Designing a minibinder for the nucleotide binding protein PINc

The target is the bacterial nucleotide binding protein PINc.

Target sequence: MKVVLDTNVLVSGLLKAFSSAGTIVRMISAGSLTVVYDARIISEYRDVLHRPKFGFKPSEVEALLAQIKAEGITANVQPLQFALPDKDDEPFLEASLAEKAILVTGNKKHYTIPTNLNIQILSPSEFLNLWQRENN

Starting binder sequence: MTEEERRILGDEVEDIISLFLKWDEESGGDLTREQSRILEEKWEEEFKRLEYYLKKAAEEAAKENQ

Computed backbone of the complex, before any changes:
Amino acid sequence: MKVVLDTNVLVSGLLKAFSSAGTIVRMISAGSLTVVYDARIISEYRDVLHRPKFGFKPSEVEALLAQIKAEGITANVQPLQFALPDKDDEPFLEASLAEKAILVTGNKKHYTIPTNLNIQILSPSEFLNLWQRENN
Amino acid sequence: MTEEERRILGDEVEDIISLFLKWDEESGGDLTREQSRILEEKWEEEFKRLEYYLKKAAEEAAKENQ
């Protein structure tokens, strides 16, 4: 099962370990997820997760990013034919379309997309329920 | 890792997620301290098992290069 993770999922998961987002972070560490990414996405993860205000241990952040790269795949993306409200969200949607990956985000309303796109955009809890059903 | 080891790891992850989802639904997103402690222990056991299998595989590889 391939996923693209909005950065807010990683932030939320590292802040609150016993949540749906926190469970997703644990699944990455356990090698249970194929994370789809490109250079822009990894750069954003590194930039955001190292921000001092979060207080994450740098070694833990880098271990998480290394695991994402080791078990994940790089997307070869195409630019969107439309704009999102926040331009910084576009790489996540582009990667999800390129690999037909599920886009997981804590803020689904940030992804206002045309109804003709065949893409799943799920919250962390919706994703975990889908994963359980598919692995039952 | 062997196929059996991979299957064991996958089964344990599924069990942990099933337990989390049950408790998350029952609590409305506010797991108790005891529920959180139990989930933490189960994840630590899963990571210890993964580490053990990876170390074993690395030792086998090192012997083959002698």

Every structure and every change in binding described here is a computed prediction, and none has been measured.

The first step is E40Y, in the binder's second helix, where the glutamate rests against the target's F18. The prediction for the E40Y variant: no real gain, no real loss. The tyrosine also rests against F18, and the backbone of binder G29 picks up a hydrogen bond to target K16. An aromatic ring apparently offers little here that glutamate doesn't, so E40 stays.

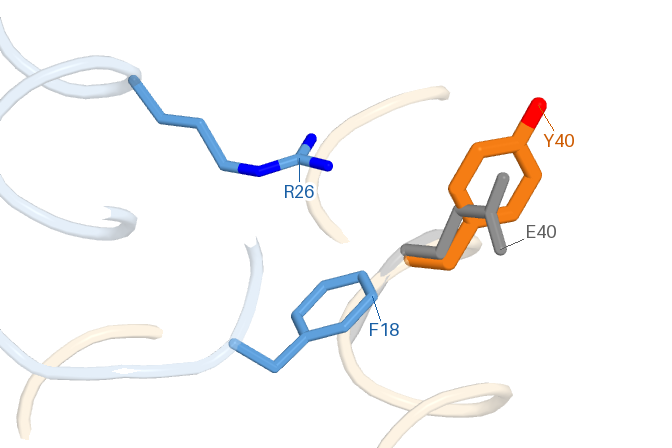
E40Y beside target F18 and R26, with the old side chain in gray, the new one in orange and the target's residues in blue. The close-ups each come from a single predicted structure, whose polar contacts are dashed; only those that persist from model to model count as bonds in the text.

Next comes L21A, in the first helix, where the leucine nestles against target L128, N129 and Q132. Think of L21A as a large downgrade to predicted binding. The variant has no reliable placement on the target, so there are no new contacts to inspect. Alanine's lone methyl group probably cannot cover the surface that leucine buries. L21 stays.

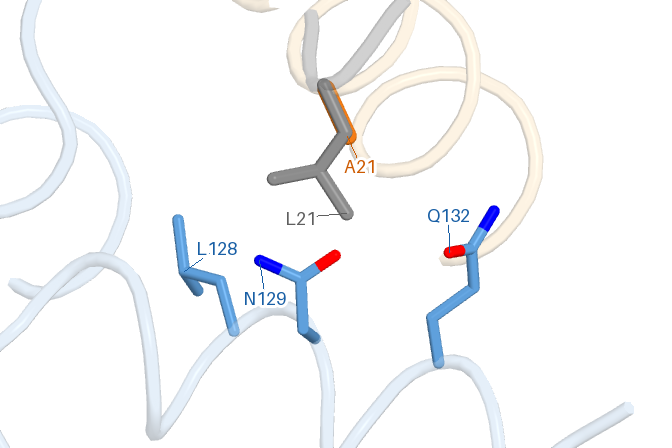
L21A laid onto the earlier design's pose, near target L128, N129 and Q132.

E14Y changes a first-helix glutamate that touches only the target's W131. If I had to sum up the prediction for E14Y in a word, it'd be better, and by a wide margin. The tyrosine keeps W131 and also reaches target Q132, N135 and N136. Its broad ring likely covers the end of this target helix more fully than a flexible, charged side chain can. The variant becomes the best design so far.

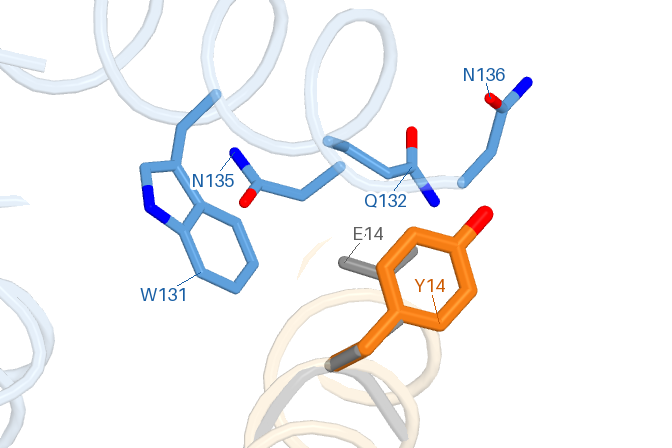
E14Y with target W131, Q132, N135 and N136.

With Y14 in place, I17G removes the side chain one helical turn along, an isoleucine that sits against target M27 and W131. The I17G variant binds the target far worse, going by the prediction, and no convincing complex forms. Glycine probably leaves a gap beside those hydrophobic residues, and its flexibility may also loosen the helix. The substitution is discarded.

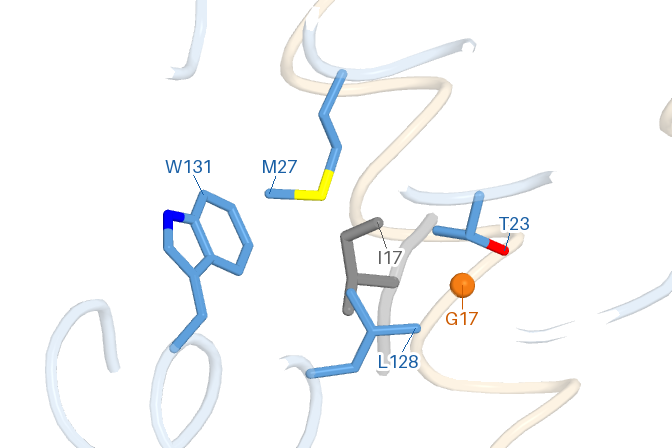
I17G with target T23, M27, L128 and W131.

The next step combines Y14N, I17H and S36V. Binder Y14 lies along target W131, Q132, N135 and N136, I17 meets target M27 and W131, and S36 in the second helix touches target F18. When the trio is modeled, the complex with the target is strongly destabilized, leaving the binder's position uncertain. Losing the ring at 14 and putting a polar histidine into a hydrophobic spot are both plausible causes, but the blame can't be divided. None of the three is kept.

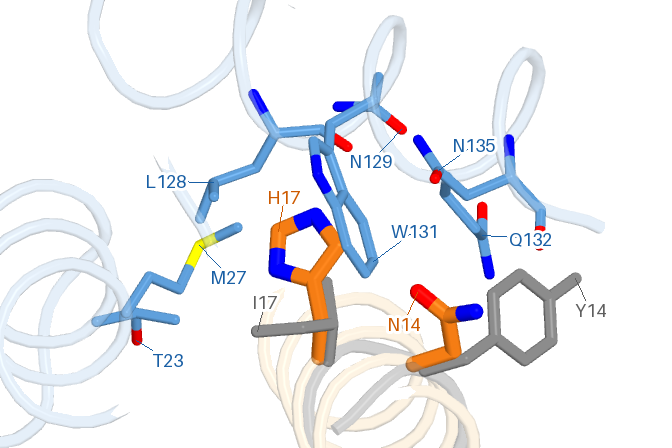
Y14N and I17H laid onto the earlier design's pose, with target residues including M27, W131, Q132 and N135.

L39V shortens a second-helix leucine that leans on the target's F18. It seems from the prediction that the L39V variant binds the target less strongly than the best design so far. Valine only grazes F18, and new contacts from binder I17 to target T23 and binder F20 to target F18 don't make up the difference. Leucine's extra reach probably matters, and L39 stays.

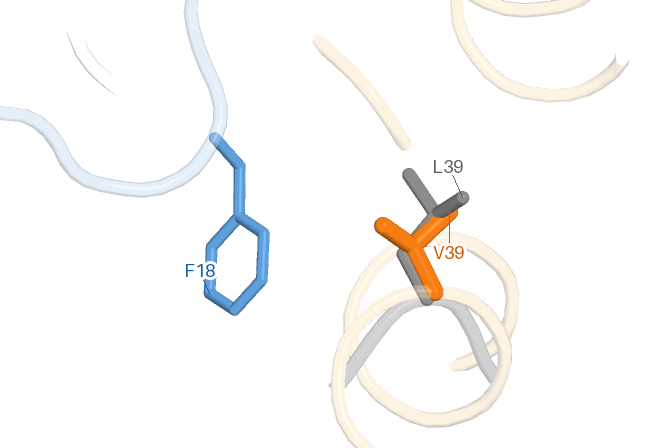
L39V next to target F18.

Back in the first helix, F20E replaces a phenylalanine that covers target S19, S20, T23 and L128. The F20E variant is one to drop, as it is predicted to bind the target far worse. No dependable bound arrangement emerges. A likely reason is that glutamate lacks the ring's broad face and brings a charge that is costly to bury near the target's L128.

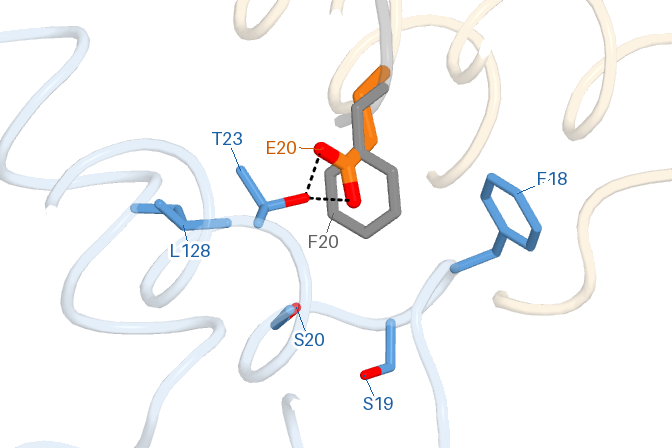
F20E with target F18, S19, S20, T23 and L128.

F20L puts leucine in place of the same ring, over the same target residues. Think of F20L as a steep downgrade to computed binding. Leucine holds on to target S19 and T23 but loses S20 and L128, and binder L21 slips off target Q132. Binder V13 and I17 gain contacts with target M27 and L128, respectively, and the backbone of binder Y14 hydrogen bonds to Q132, without rescuing the result. Hydrophobicity alone appears insufficient at position 20, where the ring's size and flat shape probably count. F20 stays.

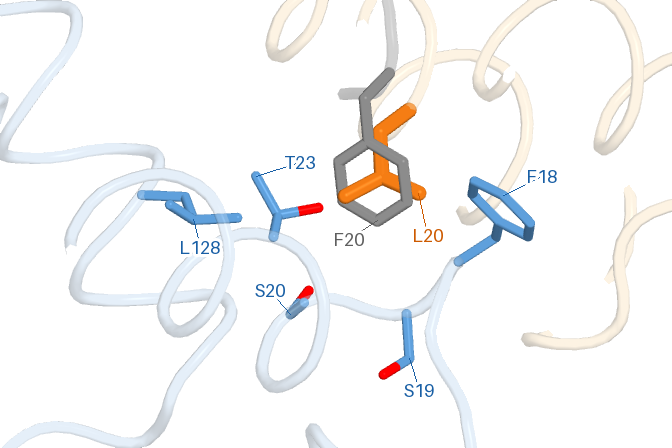
F20L with target F18, S19, S20, T23 and L128.

L50R sits farther along the second helix, where the leucine touches only target A30. In a word, the prediction for L50R is better. Arginine keeps that contact, donates a hydrogen bond to the A30 backbone and forms a salt bridge with target E71. The gain likely comes from a long side chain whose tip reaches polar partners that leucine cannot use. This is now the best design so far, carrying Y14 and R50.

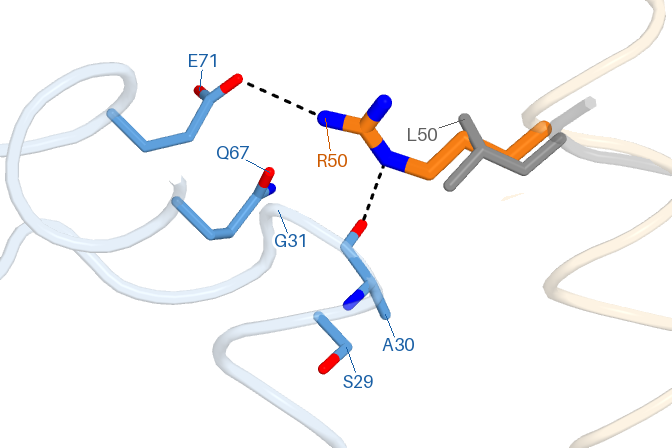
L50R with target S29, A30, G31, Q67 and E71.

R33K swaps one positive residue for another at a second-helix position that has no lasting contact with the target. The R33K variant is expected to bind the target about equally well. Lysine finds no consistent partner either, which is probably why so little changes. R33 stays.

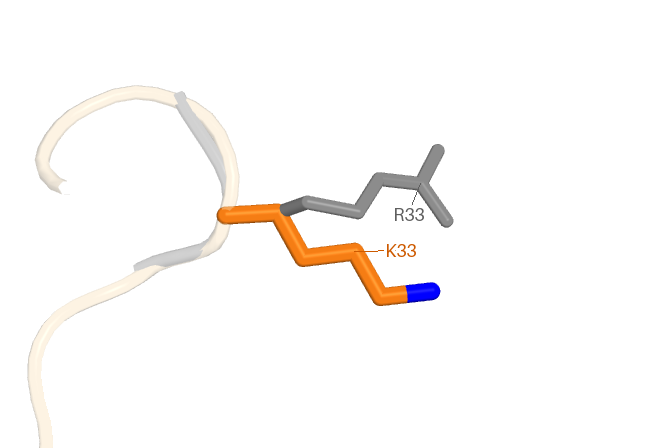
R33K, with no target residue close enough to be drawn.

I17F returns to the first-helix isoleucine that contacts target M27 and W131. When I17F is modeled, the complex with the target is severely destabilized, and the binder has no well-defined place on the surface. Phenylalanine is hydrophobic too, so the trouble is presumably bulk or shape. Together with the glycine result, this suggests a snug space that needs some filling but cannot take a ring. The substitution is left behind.

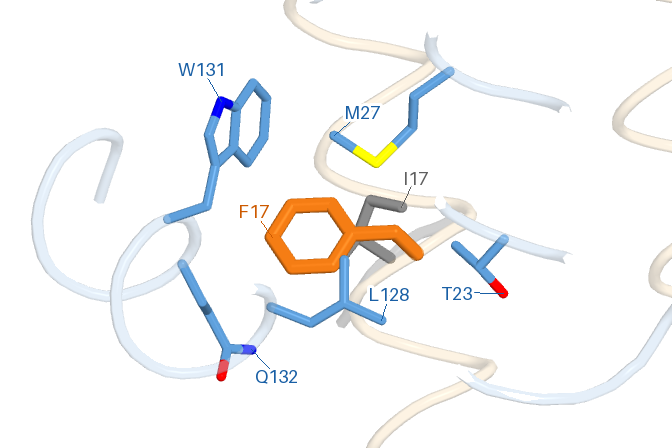
I17F with target T23, M27, L128, W131 and Q132.

Another step makes I17Y, L21F and F47I together. On the first helix, I17 touches target M27 and W131, and L21 touches target L128, N129 and Q132. On the second, F47 lies against target R26, S29 and A30. It seems that this variant, as modeled, binds the target much less strongly than the best design so far. With no trustworthy complex to examine, crowding at 17 is a reasonable guess given I17F, though either of the other substitutions could contribute. All three are discarded.

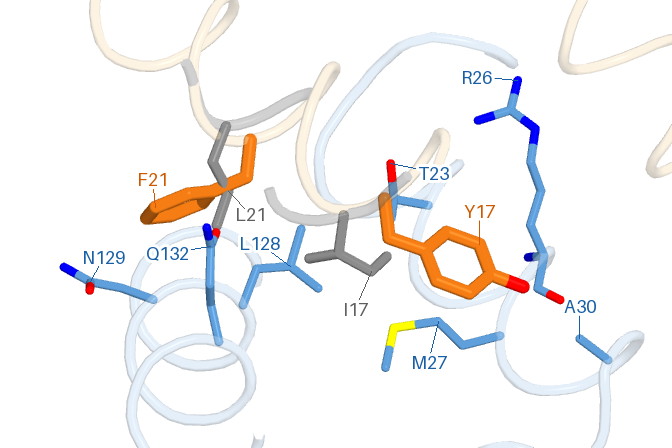
I17Y and L21F with target residues including T23, M27, L128, N129 and Q132.

L21F is then combined with S36A and L39R. Binder L21 meets target L128, N129 and Q132, while binder S36 and L39 both touch target F18. This variant is a drop, with far worse predicted binding and no clear docking position. A ring may be too bulky at 21, or arginine may be a poor stand-in for leucine against F18. Both combinations containing L21F fare badly, but neither isolates its effect.

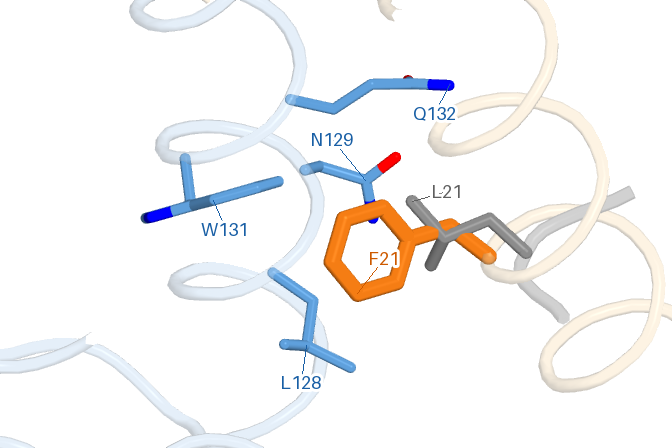
L21F laid onto the earlier design's pose, near target L128, N129, W131 and Q132.

Y14F, S36E and F47E come as a set. Binder Y14 lies along target W131, Q132, N135 and N136, and in the current design it also hydrogen bonds to N136. Binder S36 touches target F18, and binder F47 covers target R26, S29 and A30. Think of this set as roughly neutral for predicted binding.

The new F14 keeps the tyrosine's packing without its hydrogen bond, E36 still touches F18, and E47 makes no persistent contact. Elsewhere, binder F20 gains target F18, binder E40 forms a salt bridge with target R26, and binder W43 loses target M27. Binder R50 shifts its hydrogen bond from the backbone of target A30 to that of S29 and gives up its salt bridge with E71. Gains and losses may be cancelling, so no single substitution can be called harmless. The set is not carried forward.

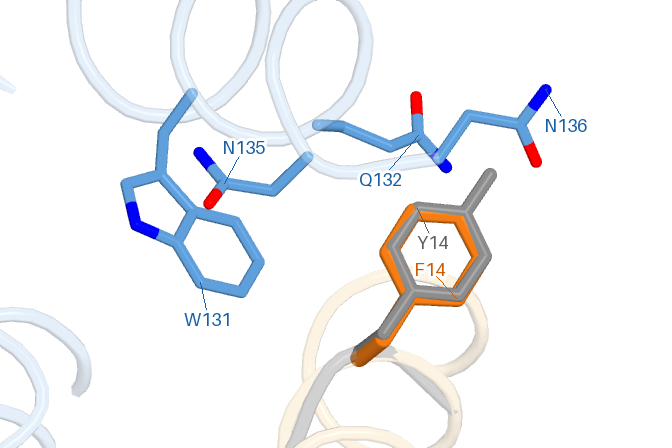
Y14F with target W131, Q132, N135 and N136.

W43L replaces a second-helix tryptophan that lies across target R26 and M27. If I had to sum up the computed effect of W43L in a word, it'd be worse, and much worse at that. The binder can no longer be placed with any certainty. Leucine is probably too small to replace the indole ring, which can span both a methionine and the long side chain of an arginine. W43 stays.

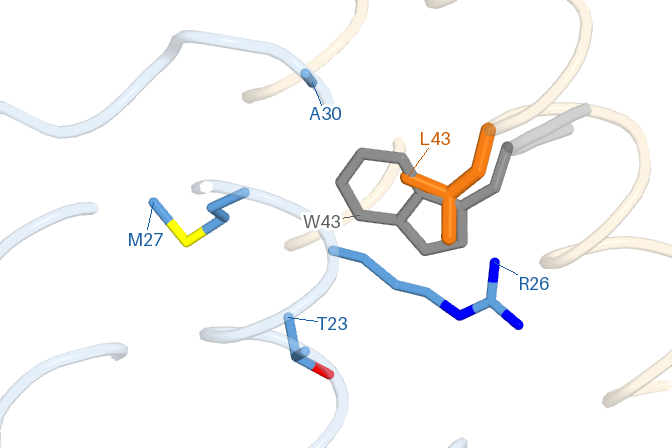
W43L with target T23, R26, M27 and A30.

I17V, S36E and R50Y change both helices at once. Binder I17 sits against target M27 and W131, and binder S36 against target F18. Binder R50 touches target A30, hydrogen bonds to its backbone and pairs with target E71. This variant binds the target better, according to the prediction, and all three substitutions are kept.

Valine preserves the contacts at 17, as glutamate does at 36. Y50 gives up the salt bridge and the backbone hydrogen bond, but lies against target A30, G31 and Q67 and hydrogen bonds to Q67 and E71. Binder R6 now supplies the salt bridge to E71 and hydrogen bonds to the G31 backbone, while binder V13 gains target S32. The richer network around E71 is a plausible explanation, although no one substitution can be given the credit.

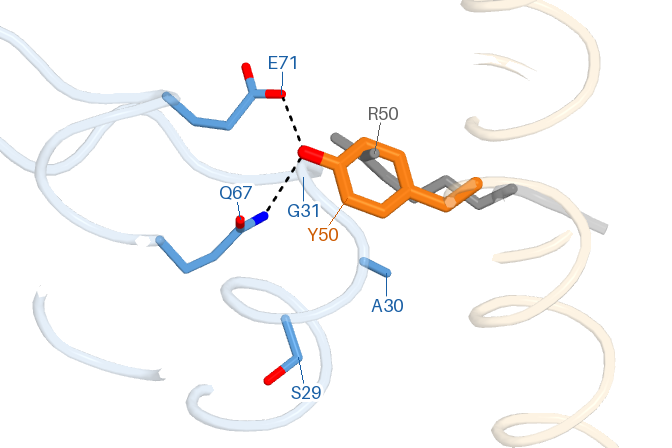
R50Y with target S29, A30, G31, Q67 and E71.

That variant is the best design overall. It differs from the start by E14Y, I17V, S36E and L50Y, is predicted to bind far better, and has a confidently modeled interface.

Final binder sequence: MTEEERRILGDEVYDIVSLFLKWDEESGGDLTREQERILEEKWEEEFKRYEYYLKKAAEEAAKENQ

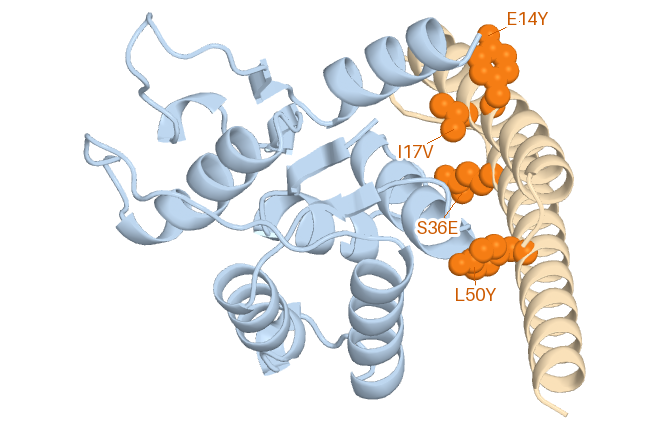
The whole final complex, with the target in pale blue, the binder in pale orange and the side chains that differ from the start as orange spheres.

For this target, the predictions favor a closely fitted hydrophobic center. On the binder's first helix, that means a compact branched residue, isoleucine or valine, at 17 against target M27 and W131, phenylalanine at 20 reaching from target S19 to L128, and leucine at 21 against target L128, N129 and Q132. On the second helix, it means tryptophan at 43 over target R26 and M27, and leucine at 39 to reach target F18.

Around that center, the predictions favor an aromatic ring at binder position 14, with tyrosine the best supported, along the target's W131 to N136. At 50 they favor a long side chain that can hydrogen bond, with an arginine at either 50 or 6 to pair with target E71. Binder positions 33, 36 and 40 appear more forgiving. The changes to avoid are shrinking the side chains at 20, 21, 39 or 43, putting a negative charge at 20, and giving position 17 either a ring or no side chain at all.